# Nanobody design against a Streptomyces HEAT repeat domain-containing protein

Target sequence: MGWTYGLIASDPAVRGVALVRLADAERNTRDALDRYNRTWRRRYSLRRKAAHRNYEEIRKHSLPDVLWDRPAGPDIVAWPGLPYALLFLEWEARYPQEWTRHAKAWGTKQGLIRDVAVAHHDETVRAKLADLIEIVVQRPYRCKDREYVRAARAVDGDDLRTRLQTAARSDNPWARRHAGYILWLLDRPEVPNTRHVWRTWLAAASGE

Starting nanobody, numbered sequentially along the chain: EVQLVESGGGLVQAGGSLRLSCVASGISLVGNQLAWYRQPPGNERDWVATIFLVLTDYADSVKGRFTVSRDNAKNTLYLQMNSLEPEDTATYYCWDDRHAIWGQGTLVTVSS

Predicted starting complex, target first:
Amino acid sequence: MGWTYGLIASDPAVRGVALVRLADAERNTRDALDRYNRTWRRRYSLRRKAAHRNYEEIRKHSLPDVLWDRPAGPDIVAWPGLPYALLFLEWEARYPQEWTRHAKAWGTKQGLIRDVAVAHHDETVRAKLADLIEIVVQRPYRCKDREYVRAARAVDGDDLRTRLQTAARSDNPWARRHAGYILWLLDRPEVPNTRHVWRTWLAAASGE
Amino acid sequence: EVQLVESGGGLVQAGGSLRLSCVASGISLVGNQLAWYRQPPGNERDWVATIFLVLTDYADSVKGRFTVSRDNAKNTLYLQMNSLEPEDTATYYCWDDRHAIWGQGTLVTVSS
């Protein structure tokens, strides 16, 4: 799975190689699943058991499939798949058109942000989550971007607030809007992030 | 000023070891995708290793001999090079993909 770092590389040629490797991994997973499914009449046989183990092993080398194995709660902190989860989110954040074309897993994006946000992470993962929030506030809203408010609350601190304050003062109107909203919510931890709260905040910010 | 500075290069006999360092100033390396490249004399710059969080990947020619790592507290990227071969002779560069910047390089010479 080390080849997956190429999905977020700044060089489009490196991303192209990684996309080929991704397609190969998906094909291998599909072939292994088909082989397992062809053993359905042999439900207690060694052949079916072996085919199932082979499918599970091959699936661990594919995105987003490996991310379905994530543990609940605080165990996600030590999960070996956590770097791939963060990479998958960064891929959507940095290259949204490529992610949409080749992966387009909105439910996985939502679930990953929610599951990562409930745990207490070290400084490195906290800094990576702050990076993702900083990227996402710079752009027009994309599906499930609202979930990043959960991440922002989880990694709230001087580093994140400095980044959001810079974005809120920038020339980018999307950054001013999205970072301004997140900063407003961080000051009000009891306020839920709902569509109603967003619309109310936006109307007040626009109508002043 | 934003910069990456490599160090730790030098002359070493075949079979020896070296550890390269890349120290960043003006930026944080924490969480960034970072890489080592090398340029053998008279040749193009070749990829050596990449690190993203705890994920690492290596060129086939160095796999099992080289290890990339980082120290967040020192804002430093490392390349541990073991079982060095004359073919490893090159100028080694660190790369921060987030900021698209190179270091100036450190020369490694592996003698027979």
């Amino acid at each position: 799975m080390g080849w997956t770092y190429g999905l977020i590389a700044s060089d489009p040629a490196v991303r192209g190689v990684a996309l080929v490797r991704l397609a190969d991994a998906e094909r291998n997973t599909r072939d292994a699943l088909d082989r397992y499914n062809r053993t359905w009449r042999r439900r207690y046989s060694l052949r079916r058991k072996a085919a199932h183990r082979n499918y599970e092993e091959i699936r661990k080398h594919s995105l987003p499939d490996v991310l379905w194995d994530r543990p609940a709660g605080p165990d996600i902190v030590a999960w070996p798949g956590l770097p791939y989860a963060l990479l998958f989110l960064e891929w959507e954040a940095r290259y949204p058109q490529e992610w949409t074309r080749h992966a387009k897993a909105w439910g996985t994006k939502q679930g990953l942000i929610r599951d990562v946000a409930v745990a207490h992470h070290d400084e490195t993962v906290r800094a990576k989550l702050a990076d993702l929030i900083e990227i996402v506030v710079q752009r027009p809203y994309r599906c499930k971007d609202r979930e990043y408010v959960r991440a922002a609350r989880a990694v709230d601190g001087d580093d994140l607030r400095t980044r959001l304050q810079t974005a809120a003062r920038s020339d980018n109107p999307w950054a001013r809007r999205h970072a301004g909203y997140i900063l407003w919510l961080l000051d009000r931890p009891e306020v839920p992030n709902t569509r109603h709260v967003w619309r109310t905040w936006l109307a007040a910010a626009s109508g002043e | 000023e934003v910069q990456l500075v490599e160090s730790g290069g030098g002359l070493v006999q075949a079979g020896g070891s070296l550890r390269l360092s890349c120290v960043a100033s003006g930026i944080s390396l924490v969480g960034n995708q970072l890489a080592w490249y090398r340029q053998p004399p008279g040749n193009e710059r070749d990829w050596v290793a990449t690190i993203f969080l705890v994920l690492t990947d290596y060129a086939d020619s160095v796999k099992g001999r080289f290890t990339v790592s980082r120290d967040n507290a020192k804002n430093t990227l490392y390349l541990q090079m073991n079982s060095l071969e004359p073919e490893d002779t090159a100028t080694y560069y660190c790369w921060d993909d987030r900021h698209a910047i190179w270091g100036q390089g450190t020369l490694v010479t592996v003698s027979s």

All structures and binding outcomes described here were predicted computationally rather than measured.

## Variant 1: Gly31Ser/Phe52Lys/Asp97Pro

In simulations, Gly31Ser/Phe52Lys/Asp97Pro was predicted to bind far less favorably than its parent, the starting nanobody. No reliable complex emerged. The binder's Phe52, in CDR2, had packed against target Ile8, Leu87 and Lys128, while Asp97, in CDR3, had hydrogen-bonded to target Ser10 and paired with Arg94. Lysine probably suited the first site poorly, and proline could not reproduce the polar contacts of the second.

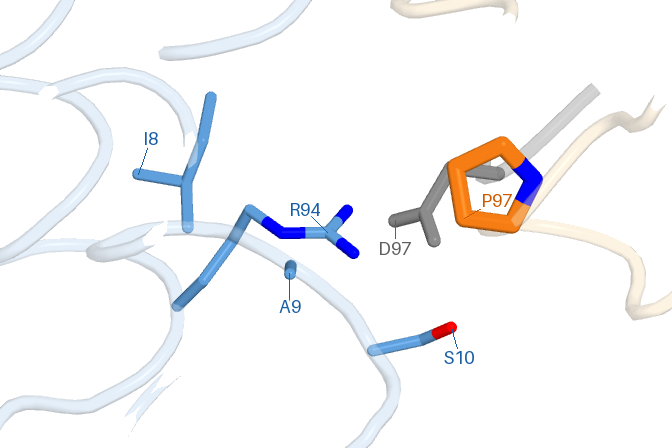
Asp97Pro laid onto the parent's pose near target Ile8, Ala9, Ser10 and Arg94, with the old side chain gray, the new one orange and target residues blue. In every panel, a dashed line is a polar contact in that particular model; the description keeps to bonds found in a majority of the models.

## Variant 2: Phe52Ile/Leu53Arg/Leu55Lys

Following Phe52Ile/Leu53Arg/Leu55Lys, the predicted complex was much less stable, with no well-defined orientation. In the parent's CDR2, Leu53 had rested on target Pro83 and Leu86, and Leu55 on Pro83 and Tyr84. Placing two charges on this nonpolar surface while removing the ring at 52 was probably costly.

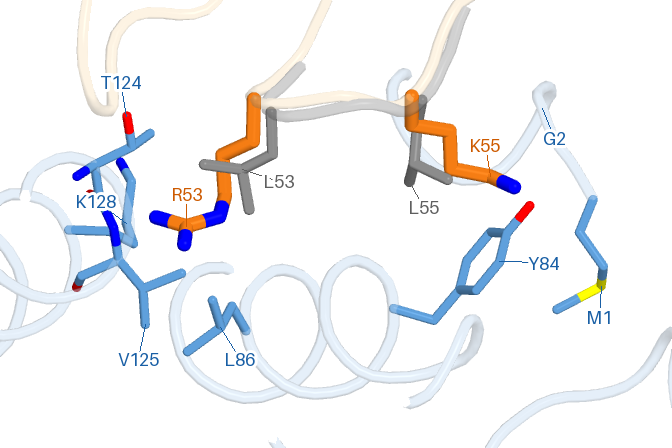
Leu53Arg and Leu55Lys laid onto the parent's pose near target Tyr84, Leu86, Thr124 and Lys128.

## Variant 3: Gly31Ser/Asp97Asn/Arg98Lys

Gly31Ser/Asp97Asn/Arg98Lys looked like an improvement in the model and became the parent. In CDR1, Ser31 kept glycine's backbone hydrogen bond to target Lys128, adding packing on Ala127 and Lys128 and a hydrogen bond to Asp131. The binder's Asn97 gave up the salt bridge to target Arg94 but retained the bonds to Ser10 and added one to the Ile8 backbone.

The binder's Arg98 had sat near the like charge of target Arg94. Lys98 instead paired with target Asp131, although it lay near Arg163. Any of the three mutations may have contributed.

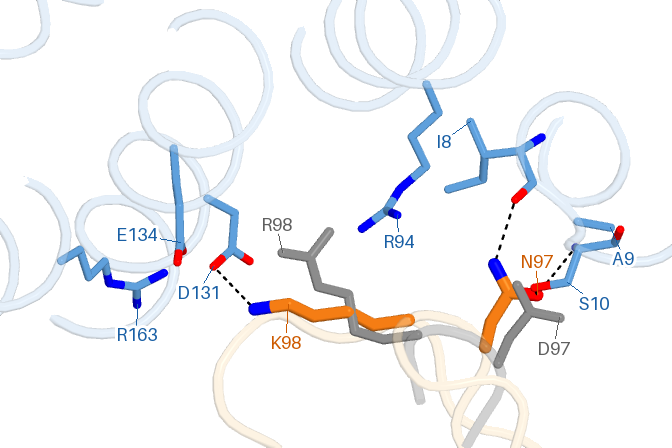
Asp97Asn and Arg98Lys with target Ile8, Ser10, Arg94, Asp131 and Arg163.

## Variant 4: Gln33Ile/Phe52Glu/Trp95Tyr

Simulated with the target, Gln33Ile/Phe52Glu/Trp95Tyr was predicted to bind far less favorably than the parent and could not be placed reliably. The binder's Gln33, in CDR1, had packed on target Tyr5 and Ile8 and bonded to the Tyr5 backbone, whereas Trp95, in CDR3, had only grazed Ser10. Glutamate at 52 was a likely liability, bringing charge against target Ile8 and Leu87.

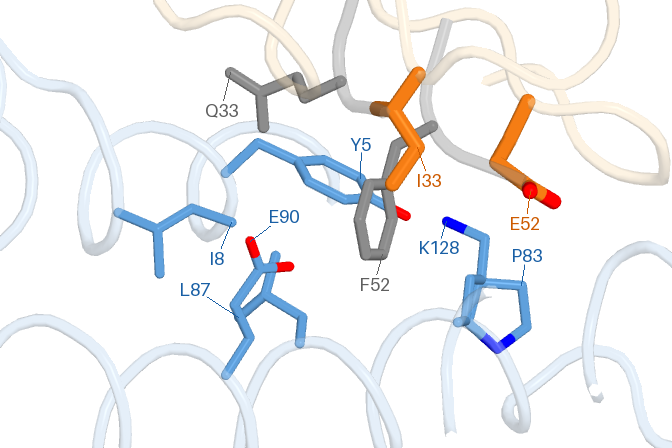
Phe52Glu and Gln33Ile with target Tyr5, Ile8, Leu87, Glu90 and Lys128.

## Variant 5: Phe52Asp/Leu55Trp

After Phe52Asp/Leu55Trp, the modelled complex was much less stable, and its geometry was uncertain. Aspartate offered little to replace the phenyl ring's packing and may have been repelled by target Glu90. Tryptophan may also have been too bulky for leucine's place on target Pro83 and Tyr84.

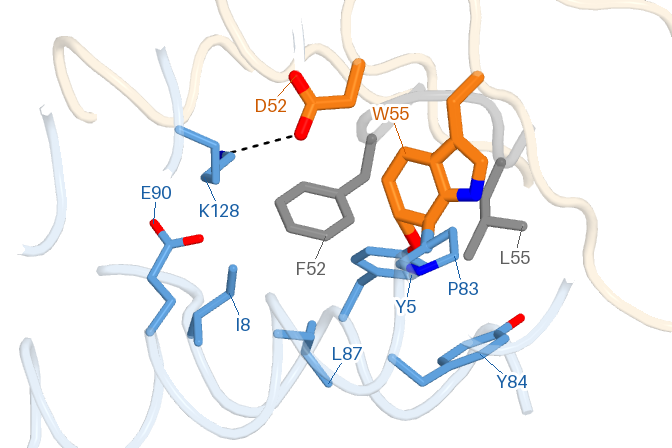
Phe52Asp and Leu55Trp with target Ile8, Pro83, Tyr84, Leu87 and Glu90.

## Variant 6: Leu53Phe/Leu55Ser/Asn97Glu

Leu53Phe/Leu55Ser/Asn97Glu looked like a large step backward in the prediction, which gave no dependable pose. The binder's two leucines on target Pro83 became a rigid ring and a small polar group, plausibly spoiling the fit. Glutamate, longer than asparagine, may have overshot the hydrogen-bonding groups of target Ile8 and Ser10.

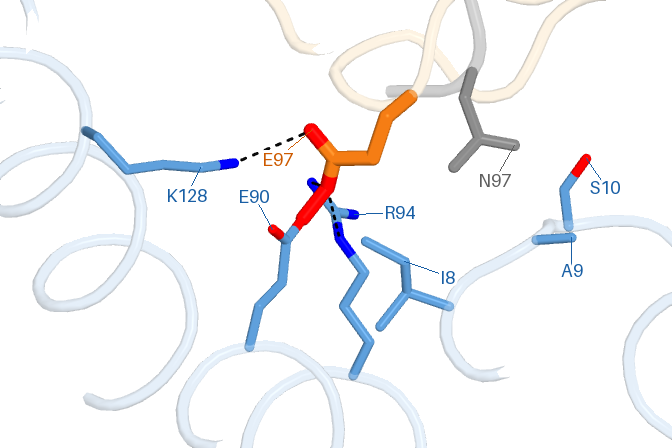
Asn97Glu with target Ile8, Ala9, Ser10 and Arg94.

## Variant 7: Val30Ile/Phe52Tyr

In simulations, Val30Ile/Phe52Tyr was predicted to bind more favorably than the parent, and it became the new parent. In CDR1, Val30 had touched only target Thr124, while the longer Ile30 also reached Glu123 and Ala127. The binder's Tyr52 preserved the ring's packing on target Ile8, Leu87 and Lys128 and added hydrogen bonds to Glu90 and the Leu87 backbone. The site thus appeared to suit a nonpolar ring with a polar tip, though the two mutations were not tested separately.

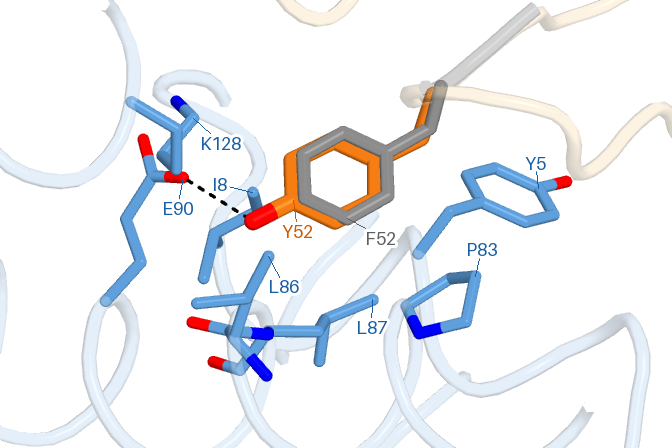
Phe52Tyr with target Ile8, Leu87, Glu90 and Lys128.

## Variant 8: Gln33Leu/Leu53Ile/Ala100Glu

Following Gln33Leu/Leu53Ile/Ala100Glu, the predicted complex was more stable, and this variant became the parent. The binder's Leu33 lost glutamine's hydrogen bond but still packed on target Tyr5 and Ile8, suggesting that nonpolar contact sufficed there. Ile53 stayed on target Pro83 and exchanged Leu86 for Thr124 and Lys128, so it now spanned two helices. In CDR3, Glu100 packed against target Ser10, which alanine had only brushed.

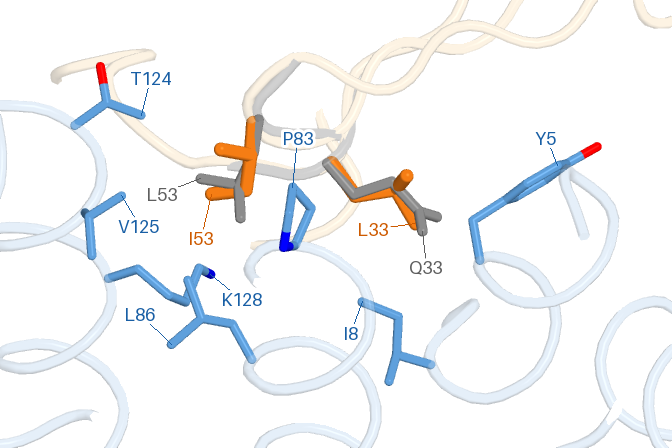
Leu53Ile and Gln33Leu with target Tyr5, Ile8, Pro83, Leu86, Thr124 and Lys128.

## Variant 9: Ile53Val/Glu100His

Ile53Val/Glu100His looked like a step backward in the model. The binder's Val53, one carbon smaller than isoleucine, kept target Pro83 but lost Thr124 and Lys128. His100 packed on target Ser10 as glutamate had, making the shorter reach at 53 the likelier explanation.

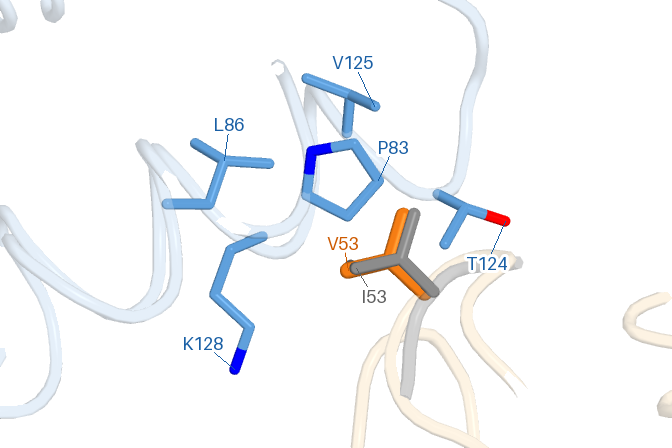
Ile53Val with target Pro83, Thr124 and Lys128.

## Variant 10: Leu33Phe/Thr50Asp/Ile53Trp

In the simulated complex, Leu33Phe/Thr50Asp/Ile53Trp was predicted to bind far less favorably than the parent. Yet Phe33 added target Ala9, Trp53 added Leu86 and Val125, and Asp50, in CDR2, added a hydrogen bond to Tyr5, against which threonine had simply packed. Meanwhile, the binder's Ser31 lost target Thr124 and Ala127, and Tyr52 lost its bond to the Leu87 backbone. The larger rings may have displaced their neighbors, and aspartate may have been costly to shield from water.

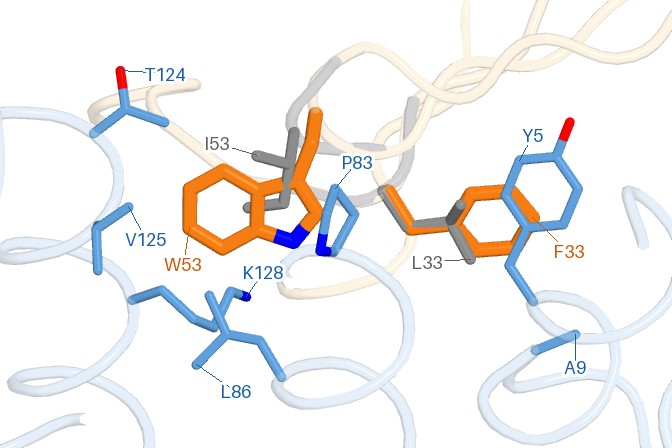
Ile53Trp and Leu33Phe with target Tyr5, Ala9, Pro83, Leu86 and Val125.

## Variant 11: Ser31Thr/Thr50Ser

With Ser31Thr/Thr50Ser, the computed complex was less stable. The binder's Thr31 retained the hydrogen bonds to target Lys128 and Asp131 but lost Thr124, while Ser50 still touched Tyr5. Despite some new packing elsewhere, Ile30 lost target Ala127 and Tyr52 lost its bond to the Leu87 backbone. Adding one methyl group and removing another may have shifted the fit.

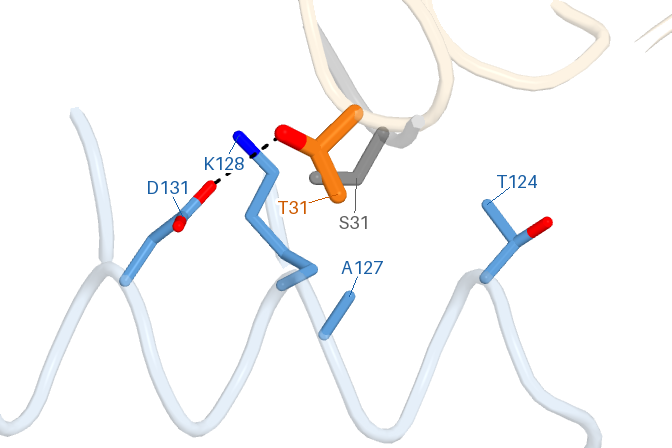
Ser31Thr with target Thr124, Ala127, Lys128 and Asp131.

## Variant 12: Tyr52His/Asn97Asp

As modelled, Tyr52His/Asn97Asp looked like a setback. The binder's smaller His52 kept target Ile8, Leu87 and Glu90 but lost the Lys128 packing and the bond to the Leu87 backbone. Asp97 still bonded to target Ser10 but no longer to the Ile8 backbone, perhaps because it lacked asparagine's side-chain hydrogen-bond donor. Its earlier salt bridge to Arg94 did not return.

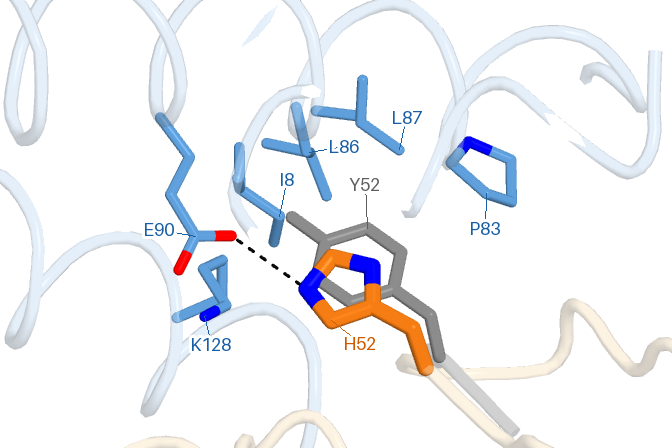
Tyr52His with target Ile8, Leu87, Glu90 and Lys128.

## Variant 13: Ser28Thr/Asn32Gly/Val54Ser

In simulations, Ser28Thr/Asn32Gly/Val54Ser was predicted to bind about as favorably as the parent, which was retained. In CDR1, neither residue at 28 made lasting contact, and Gly32 gave up only a faint touch on target Asp131. In CDR2, Ser54 skimmed target Pro83 as valine had. These peripheral positions apparently mattered little.

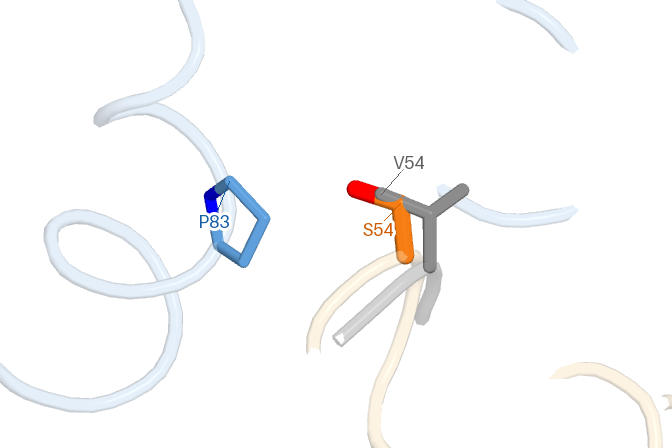
Val54Ser beside target Pro83.

## Variant 14: Ser31Pro/Thr50Ile/Leu55Asn

Following Ser31Pro/Thr50Ile/Leu55Asn, the predicted complex was much less stable. None of the new residues held steady contact, so the binder lost position 31's bonds to target Lys128 and Asp131, position 50's packing on Tyr5, and position 55's packing on Pro83 and Tyr84. Proline, lacking a hydroxyl and restricting the backbone, may have distorted CDR1, while asparagine was probably a poor substitute on a nonpolar patch.

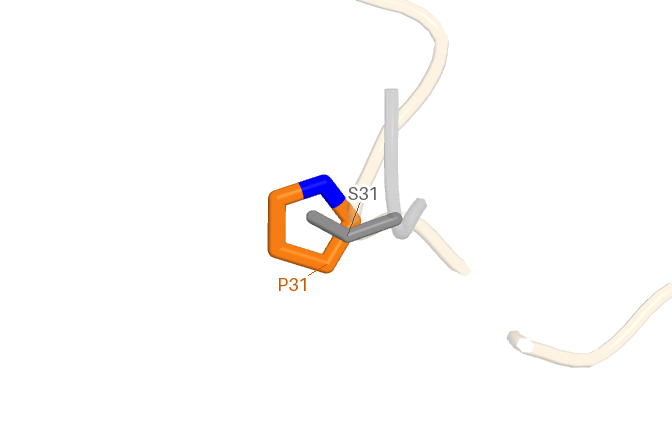
Ser31Pro with the parent laid onto the variant's pose, where no target residue is close enough to be drawn.

## Variant 15: Ile30Asn/Tyr52Ile/Leu55Tyr

Ile30Asn/Tyr52Ile/Leu55Tyr looked like a major setback in the prediction, with no credible placement on the target. The binder's Ile52 had neither the ring nor the hydroxyl that had engaged target Leu87 and Glu90. Asn30 offered less nonpolar surface to target Thr124 and Ala127, and Tyr55 may have crowded Pro83 and Tyr84.

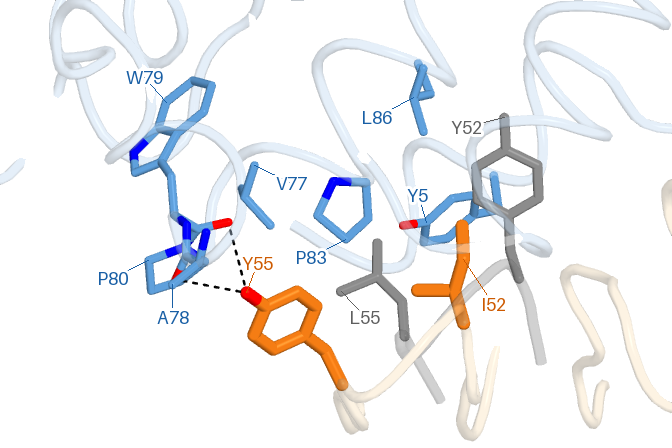
Tyr52Ile and Leu55Tyr with target Tyr5, Trp79, Pro80, Pro83 and Leu86.

## What the target asks of a binder

Variant 8 was the best design overall and was predicted to bind far better than the start. It carried Val30Ile/Gly31Ser/Gln33Leu/Phe52Tyr/Leu53Ile/Asp97Asn/Arg98Lys/Ala100Glu.

Final sequence: EVQLVESGGGLVQAGGSLRLSCVASGISLISNLLAWYRQPPGNERDWVATIYIVLTDYADSVKGRFTVSRDNAKNTLYLQMNSLEPEDTATYYCWDNKHEIWGQGTLVTVSS

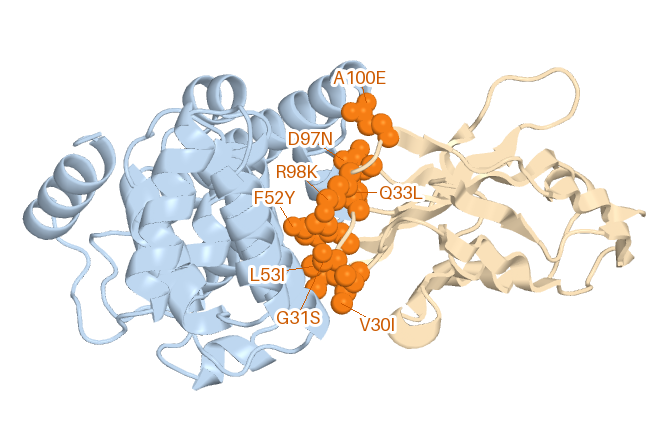
The final complex, with the target pale blue, the binder pale orange and side chains that differ from the start as orange spheres.

The predictions favored a tyrosine at binder position 52, packed on target Ile8, Leu87 and Lys128 and bonded to Glu90. Around it they favored medium-sized aliphatic side chains: Ile30 on target Thr124 and Ala127, Leu33 on Tyr5 and Ile8, Ile53 between Pro83 and Thr124, and Leu55 on Pro83 and Tyr84. The binder's Thr50 was best left on target Tyr5.

The preferred polar contacts came from the binder's Ser31 and Lys98 at target Asp131, and from Asn97 at Ile8 and Ser10. Binder positions 28, 32 and 54 appeared tolerant.

The predictions disfavored charged or nonaromatic residues at binder position 52, bulky rings or a shorter chain at 53, proline at 31 or 97, and every replacement tried for Leu55. Because mutations always came in combination, these preferences remain inferences.